User: What chemical problem does this site on an AAA family ATPase pose for an antibody Fv? These are the sequences.

Target, possibly one domain of the protein: MTDEIDIPTEPRAAVDALAVHLTATADRPVPPVTNRWLGEAEAVARDAASDDLDTQTRQKRVRQVATLLESADETGDVVADRHIEAAIECCQVILGNE

Starting Fv: VH: QVQLQESGPGLVKPSETLSLTCTVSGFSIDDDLWHWVRQAPGKGLEWLGVIDGSGYAEYNTPFTSRLTISVDTSKNQFSLKLSSVTAADTAVYYCARYTLYDRDHWGQGTLVTVSS VL: EIVLTQSPDFQSVTPKEKVTITCRASQSIDTILHWYQQKPDQSPKLLIKHDDELESGIPSRFSGSGSGTDFTLTINSLEAEDAATYYCQQFGADPLTFGQGTKLEIK

Co-folded model of the target and the binder:
Amino acid sequence: MTDEIDIPTEPRAAVDALAVHLTATADRPVPPVTNRWLGEAEAVARDAASDDLDTQTRQKRVRQVATLLESADETGDVVADRHIEAAIECCQVILGNE
Amino acid sequence: QVQLQESGPGLVKPSETLSLTCTVSGFSIDDDLWHWVRQAPGKGLEWLGVIDGSGYAEYNTPFTSRLTISVDTSKNQFSLKLSSVTAADTAVYYCARYTLYDRDHWGQGTLVTVSS
Amino acid sequence: EIVLTQSPDFQSVTPKEKVTITCRASQSIDTILHWYQQKPDQSPKLLIKHDDELESGIPSRFSGSGSGTDFTLTINSLEAEDAATYYCQQFGADPLTFGQGTKLEIK
């Protein structure tokens, strides 16, 4: 339990963390249908983290990530599920701090 | 430059199996998701299914009993087999690399006619 | 299954005018919607990804907007080469689905 993942409270930092958490699922043994949606979510999250977006566009990208994560079922892999939970919390920080 | 090319017979008899292969060049098939889409003459686009480089496939619901998508990573190819075809399966069949980001890539399409 | 309904089915348009095509989804989702252009005897060509992102190489006269269930493709100054059939496509849930298409003809 000492390995709990810290979620940034600052929205811009949470966008970077979102991308890191989704990237971390890429090498995990997850079901193929779930991995498809996680891979798409990772691509959108990496784009959301780019320096070229304004805040409104970045938040739209994060809403898209949240939608894609709703299509992902539980993986059964403890490490991947922890990263998915952290990613969902990052989305909440980014979208809820309006 | 990623290119996709469909190949296979253009004429298939009713009740037989439609078999197509998509050859991918310029990109490794291991790294992405690969789709089949078809379009009946004068109609809209219909998604058939998707496969990844490890061989995991998902199918559109009406096709789950008749459709098999497979991958051959040594040839950088993925394939479609649709069994028990009828005239309703006459269509242009496209293979596609479809990703949420940057770009998608489509083959040029191949017409398959189901006729006696 | 998410049904995408486009409007209009057909439109005859004059060059240089603004064209608006709508796509309505059967479920309220914050989905990823793409817009494709298809000319006769050609494969579909991606125009707009992620609801509103112009694909590389696509003229800036094309734009996308919308969220939830209602999405719009806009061509701000129609060119003759834009005569084609346009499809929306959702990427948010299986099975992936396309709209029925909107055919634009040039006067």

Advisor: The site is a helical surface where acidic and basic side chains lie among hydrophobic ones. A binder has to cover the nonpolar parts while leaving the nearby charges either a partner or access to water. All structures and binding outcomes here are predictions from modeled complexes, not measurements.

Binder residues carry HC for the heavy chain or LC for the light chain, and unlabelled residues belong to the target. Numbering runs sequentially along each chain, without an antibody scheme. Each trial is compared with the baseline, the best design so far.

User: The first trial is LC D30H/A93V. LC Asp30 only grazes Thr67, and LC Ala93 only grazes Trp37. What happens?

Advisor: Computed binding goes down sharply, and the starting design remains the baseline. The variant has no reliable placement on the target, so its contacts cannot explain the loss, and neither substitution can be singled out.

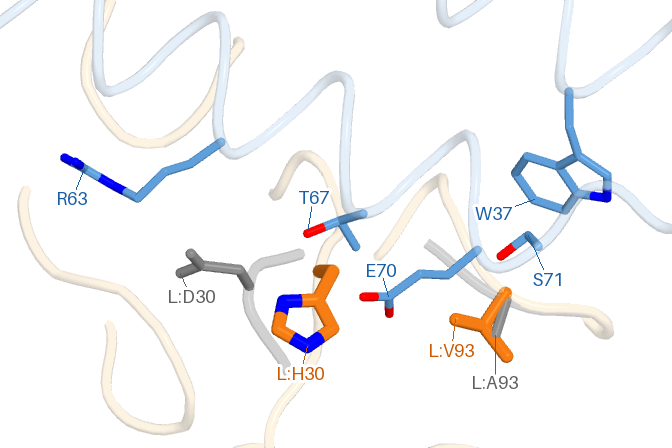
LC D30H/A93V is laid onto the earlier pose near Trp37, Thr67 and Ser71, with old side chains gray, new ones orange and target residues blue. Only one of the repeated predictions is pictured each time, with dashes for its possible hydrogen bonds; the description keeps to bonds found in a majority of the models.

User: In CDR-H3, HC Leu100 rests against Val44 and Leu68 and has a backbone hydrogen bond to Glu40. HC Tyr101 covers Ala43, Val44 and Asp47, hydrogen bonding to the last. What about HC L100P/Y101S?

Advisor: Predicted affinity is about the same, and the pair is not kept. HC Pro100 meets Gly39, HC Ser101 scarcely reaches Arg46, and LC Glu53 loses its salt bridge to Arg61. New contacts may compensate: HC Leu33 reaches Pro32 and Asn35, and HC Tyr98 hydrogen bonds to Glu40.

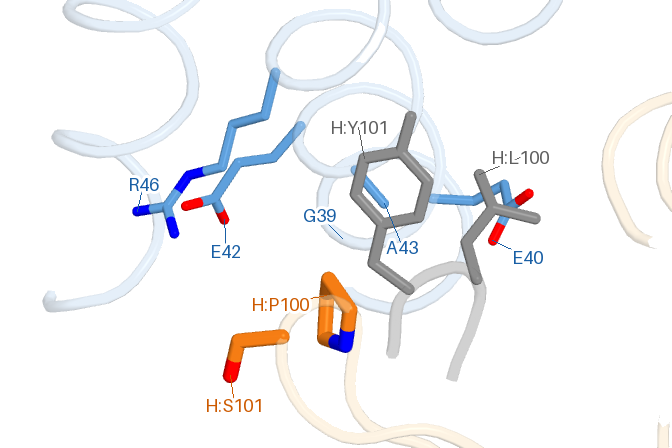
HC L100P/Y101S is shown near Gly39, Glu40 and Arg46, with the old binder laid onto the new pose.

User: What does LC A93K do alone, given the alanine's marginal contact with Trp37?

Advisor: It is about level by the score, so the baseline stands. LC Lys93 only brushes Trp37 and Ser71, while LC Thr31 gains contact with Lys60. The lysine probably stays largely in water, adding little and costing little.

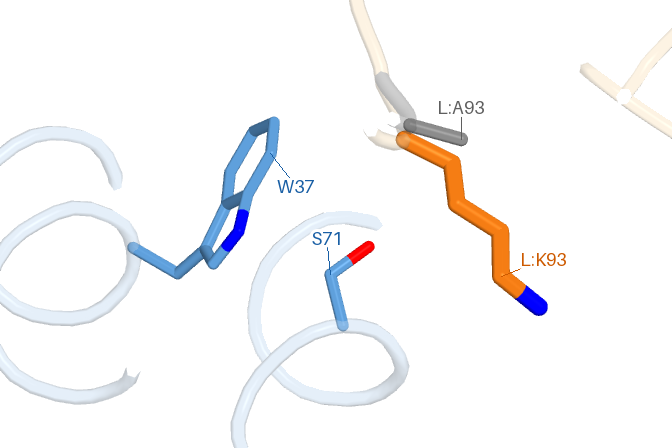
LC A93K is shown beside Trp37 and Ser71.

User: HC His35 and LC Leu96 each sit just within reach of Arg36. How does HC H35Y with LC L96E fare?

Advisor: Computed binding hardly moves, and neither is carried forward. LC Glu96 forms a salt bridge with Arg36, while HC Tyr35 stays peripheral. The pose shifts, and HC Leu100 trades Val44 and Leu68 for Gly39 and Glu42. The lost hydrophobic packing may cancel the benefit of the new charge pair.

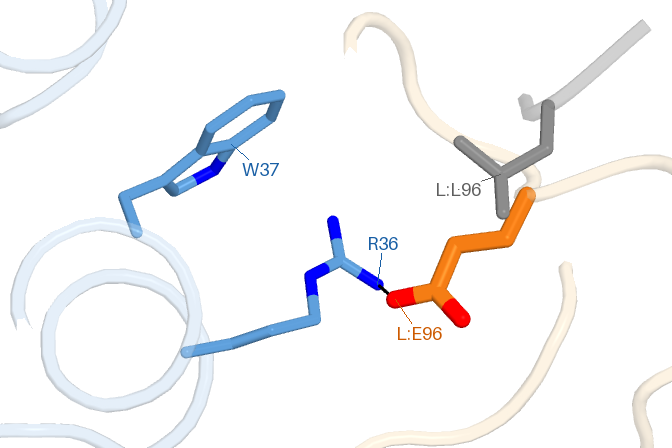
LC L96E is shown with Arg36 and Trp37.

User: In CDR-L3, LC Phe91 lies against Glu40, and LC Asp94 forms a salt bridge with Arg36. What follows from LC F91I/D94M?

Advisor: A large predicted loss follows, and the pair is dropped. The model finds no dependable binding arrangement. Removing an aromatic surface and a charge pair together plausibly undermines this loop's hold, but their separate costs are unknown.

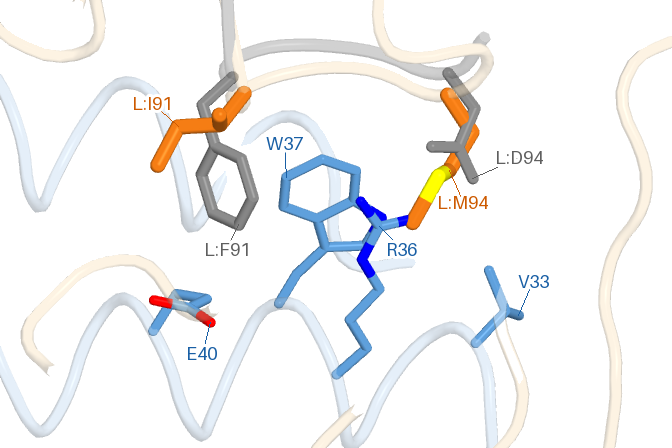
LC F91I/D94M is laid onto the earlier pose near Arg36, Trp37 and Glu40.

User: HC Leu33, in CDR-H1, leans on Arg36, and HC Tyr101 still covers Ala43, Val44 and Asp47. What does HC L33Y/Y101I give?

Advisor: It outperforms the baseline in silico and replaces it. HC Tyr33 contacts both Arg36 and Glu40, and HC Ile101 lies against Ala43, Asp47 and Arg61. The hydrogen bond to Asp47 goes, as does a backbone hydrogen bond between LC Gly92 and Ser71. An aromatic ring may suit the flat end of the arginine while isoleucine preserves nonpolar packing, though either substitution could supply the gain.

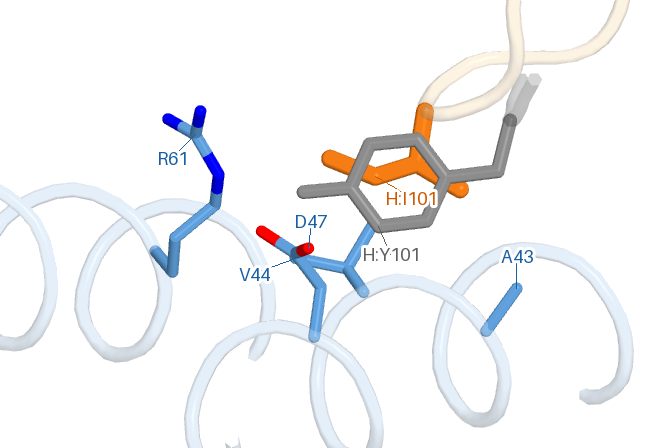
HC Y101I is shown among Ala43, Val44, Asp47 and Arg61.

User: LC Gly92 and LC Ala93 make only glancing contact with Trp37. What about LC G92L/A93K?

Advisor: Predicted affinity is much higher, and both substitutions enter the baseline. LC Leu92 settles against Thr67, Leu68 and Ser71, while LC Lys93 only skims Trp37 and Ser71. Elsewhere, HC Ile101 reaches Val44, LC Leu96 meets Trp37, and LC Thr31 hydrogen bonds to Gln64. Since the lysine alone changes little in the starting design, the leucine is the likelier cause, covering a hydrophobic patch that glycine cannot.

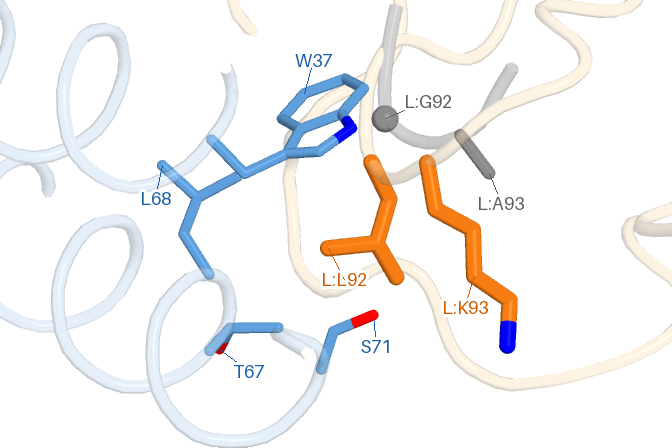
LC G92L/A93K is shown with Trp37, Thr67, Leu68 and Ser71.

User: LC Glu53, in CDR-L2, now pairs with both Lys60 and Arg61, and LC Leu96 rests on Trp37. How does LC E53W/L96W compare?

Advisor: It is inferior by the score and is set aside. LC Trp53 contacts Asp47 and Arg61 but cannot form salt bridges, and LC Trp96 hardly engages Arg36 or Trp37. HC Tyr98 gains a hydrogen bond to Glu40 as HC Leu100 loses its own. Lost charge pairing and poorly fitting bulk may both contribute.

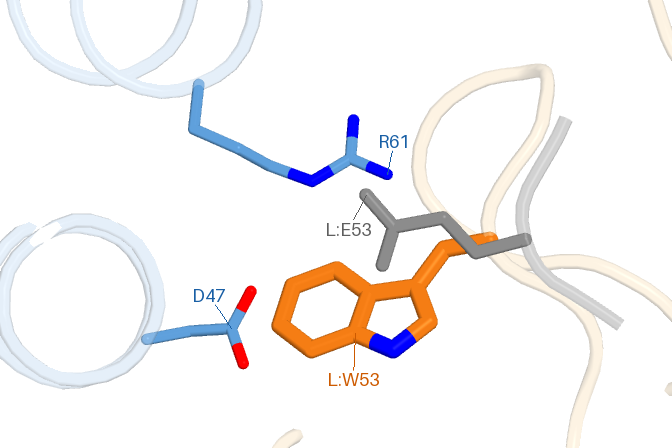
LC E53W is shown near Asp47 and Arg61, with the old binder laid onto the new pose.

User: HC Tyr98, in CDR-H3, has no consistent contact with the target in the baseline. What does HC Y98L do?

Advisor: Computed binding goes up, making this the new baseline. HC Leu98 only grazes Glu40, while LC Asp94 gains a hydrogen bond to Trp37. The leucine's own contacts do not explain the gain, but a smaller side chain may let neighboring loops settle better.

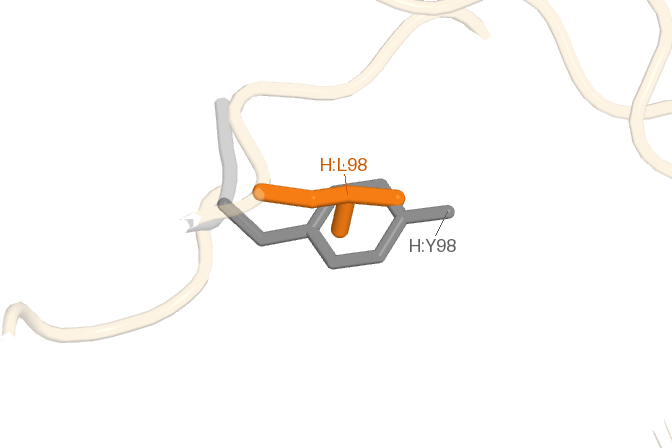
HC Y98L is shown with no target residue close enough to be drawn.

User: LC Phe91 now lies against Trp37 and Glu40. And LC F91M?

Advisor: Predicted affinity is essentially unchanged, so phenylalanine stays. LC Met91 keeps the contact with Trp37 and gives up Glu40, suggesting that nonpolar contact with the tryptophan matters more than having a ring.

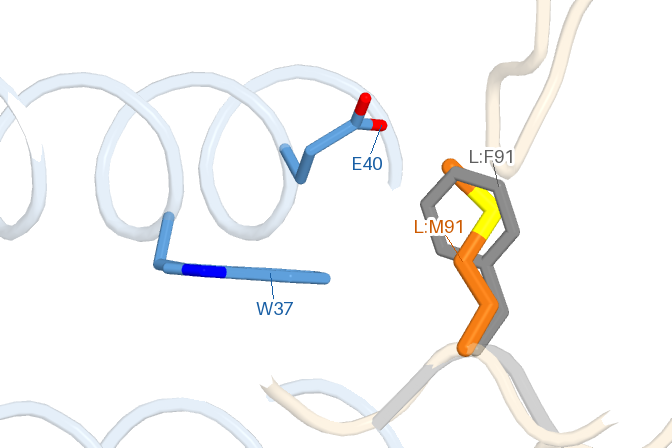
LC F91M is shown beside Trp37 and Glu40.

User: LC E53F/K93H replaces the glutamate paired with Lys60 and Arg61, and the lysine skimming Trp37 and Ser71. What is the result?

Advisor: The variant underperforms in silico and is not kept. LC Phe53 scarcely reaches Arg61. LC His93 rests on Ser71, but LC Leu92 loses that contact, and Trp37 loses its hydrogen bond with LC Asp94 and its packing with LC Leu96. The missing salt bridges are again a plausible cost, though the disturbance in CDR-L3 could also matter.

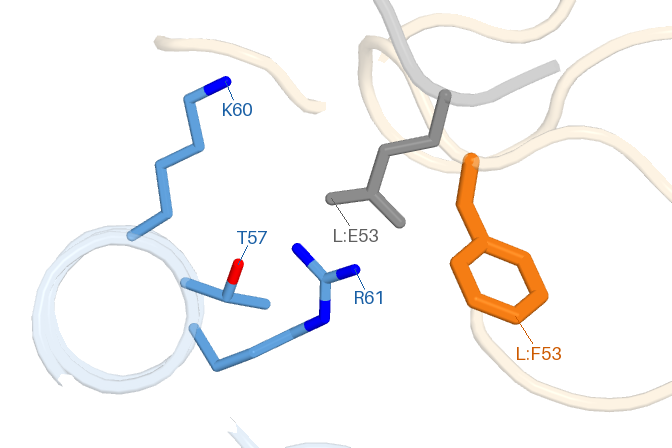
LC E53F is shown with Thr57, Lys60 and Arg61.

User: HC Thr99 lightly touches Glu40, while LC Leu92 covers Thr67, Leu68 and Ser71. What happens with HC T99F plus LC L92F?

Advisor: The result is a predicted loss, and the baseline holds. HC Phe99 still only brushes Glu40, and LC Phe92 contacts Thr67 and Ser71 but not Leu68. HC Leu100 also leaves Leu68, and LC Ile32 leaves Thr67. The added bulk may disrupt packing, though this trial cannot say which ring is responsible.

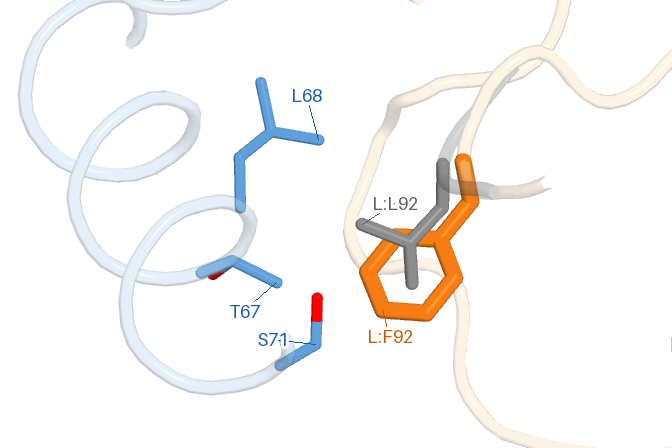
LC L92F is shown in the double variant with Thr67, Leu68 and Ser71.

User: And LC L92F alone, replacing that same leucine?

Advisor: Predicted affinity is lower here too, so leucine stays. LC Phe92 contacts Thr67 and Leu68 but not Ser71. Again HC Leu100 loses Leu68 and LC Ile32 loses Thr67, while HC Ile101 trades Val44 for Arg61. This substitution is enough for a predicted loss, probably because the rigid ring crowds a patch that several binder residues share.

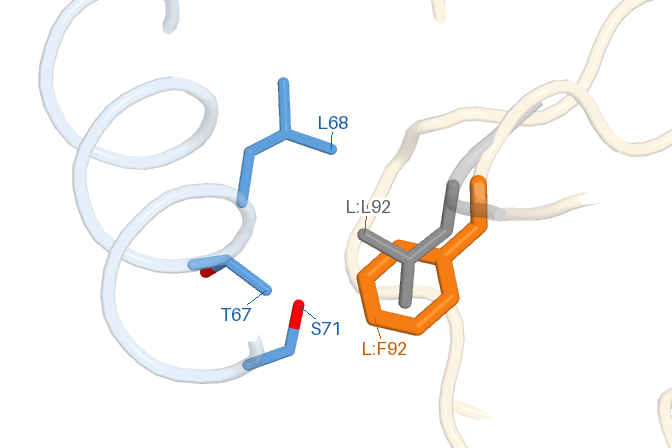
LC L92F alone is shown with Thr67, Leu68 and Ser71.

User: HC Ile101 sits on Ala43, Val44 and Asp47, and LC Glu53 bridges Lys60 and Arg61. How does HC I101L with LC E53T do?

Advisor: Computed binding goes down, and neither is retained. HC Leu101 keeps Ala43 and Asp47 but misses Val44, LC Thr53 hardly reaches Arg61, and LC Asp94 loses its hydrogen bond to Trp37. A small replacement for the glutamate thus accompanies a predicted loss just as large ones do. That points toward charge, although each case includes a second substitution.

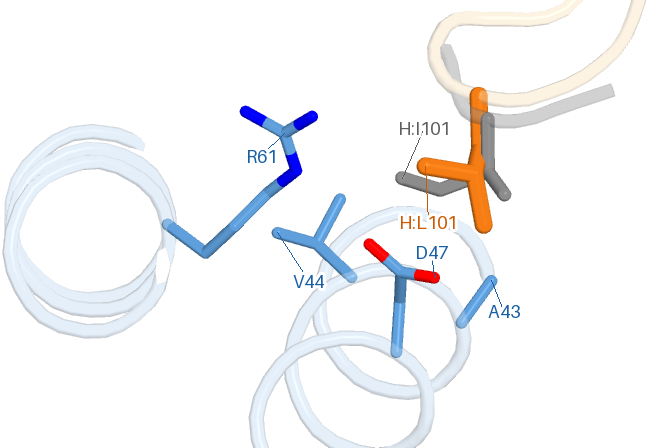
HC I101L is shown among Ala43, Val44, Asp47 and Arg61.

User: What about HC H35D, where the histidine only grazes Arg36?

Advisor: By the score it is inferior, so histidine remains. HC Asp35 forms a salt bridge with Arg36, but HC Glu58 leaves Val33, LC Leu96 leaves Trp37, and LC Asp94 loses its hydrogen bond to Trp37. The new charge pair apparently does not repay those losses, and stripping water from the aspartate may add to the cost.

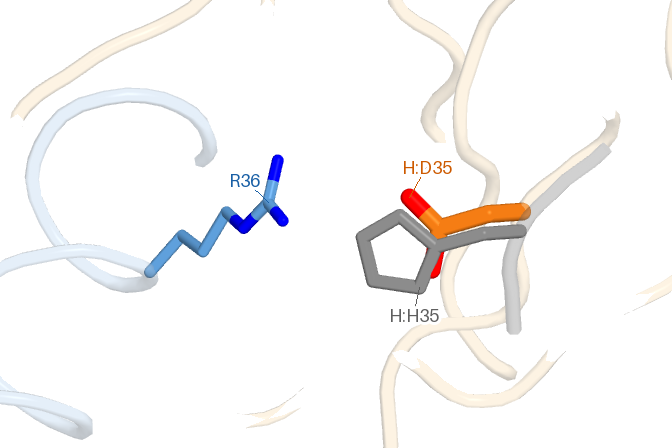
HC H35D is shown beside Arg36.

User: LC F91Y adds a hydroxyl to the ring that lies against Trp37 and Glu40. What does that do?

Advisor: It performs about equally in silico, and the baseline stays. LC Tyr91 keeps both contacts and hydrogen bonds to Glu40, while LC Asp94 loses its hydrogen bond to Trp37 and HC Ile101 leaves Ala43. These changes seem to balance.

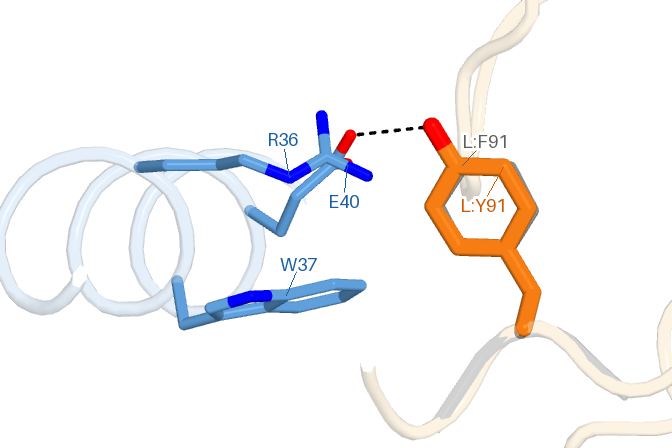
LC F91Y is shown with Arg36, Trp37 and Glu40.

User: LC Thr31, in CDR-L1, contacts Lys60 and hydrogen bonds to Gln64, while LC Lys93 skims Trp37 and Ser71. What comes of LC T31S/K93W?

Advisor: Predicted affinity is far lower, and the pair is dropped. LC Ser31 keeps the hydrogen bond but loses Lys60, and LC Trp93 engages the target no more than lysine does. LC Leu92 leaves Leu68, HC Ile101 leaves Val44, and LC His50 leaves Arg61, although LC Asp30 gains a hydrogen bond to Thr67. The missing methyl group, the bulky tryptophan or both may loosen packing across the interface.

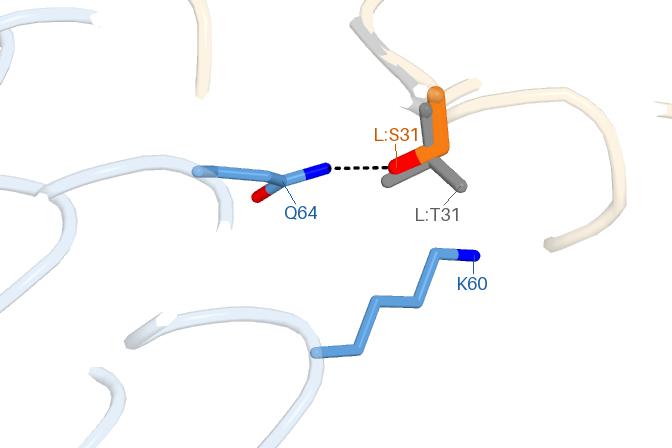
LC T31S is shown with Lys60 and Gln64.

User: Where does that leave the design?

Advisor: The best design overall carries HC L33Y/Y98L/Y101I and LC G92L/A93K. It is far superior to the start by the score, and its interface is modeled with confidence.

Final Fv: VH: QVQLQESGPGLVKPSETLSLTCTVSGFSIDDDYWHWVRQAPGKGLEWLGVIDGSGYAEYNTPFTSRLTISVDTSKNQFSLKLSSVTAADTAVYYCARLTLIDRDHWGQGTLVTVSS VL: EIVLTQSPDFQSVTPKEKVTITCRASQSIDTILHWYQQKPDQSPKLLIKHDDELESGIPSRFSGSGSGTDFTLTINSLEAEDAATYYCQQFLKDPLTFGQGTKLEIK

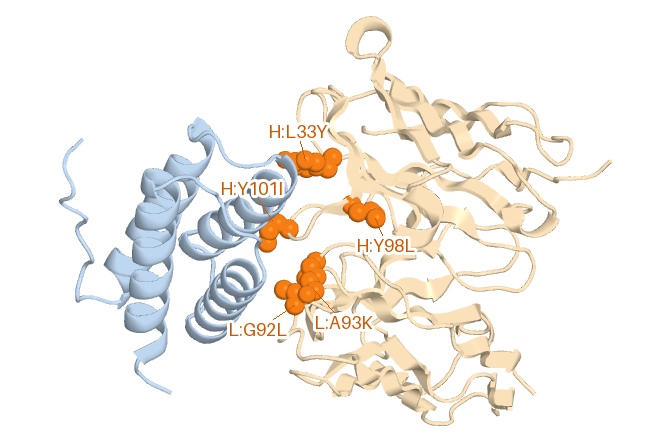
The whole final complex is shown with the target pale blue, the binder pale orange and the side chains that differ from the start as orange spheres.

User: What does this target want from a binder?

Advisor: The predictions favor aliphatic side chains over the hydrophobic center: LC Leu92 and LC Ile32 on Thr67 and Leu68, HC Leu100 on Val44 and Leu68, and HC Ile101 on Ala43 and Val44. Leucine is also preferred to tyrosine at HC position 98, despite little direct contact. Trp37 is covered by LC Leu96 and LC position 91, where phenylalanine, methionine and tyrosine serve about equally.

Around that center, the predictions favor acidic partners for the basic residues: LC Asp52 for Lys60, LC Glu53 for Lys60 and Arg61, and LC Asp94 for Arg36. HC Tyr33 against Arg36 and LC Thr31 against Lys60 and Gln64 complete the rim. Support for these rim positions comes from modeled contacts and paired substitutions, so their individual worth is less certain.

The predictions argue against phenylalanine at LC position 92, aspartate at HC position 35 and, more tentatively, removing the existing salt bridges or placing aromatic rings at LC position 93. They favor a new contact mainly when the packing on Trp37, Val44 and Leu68 survives it.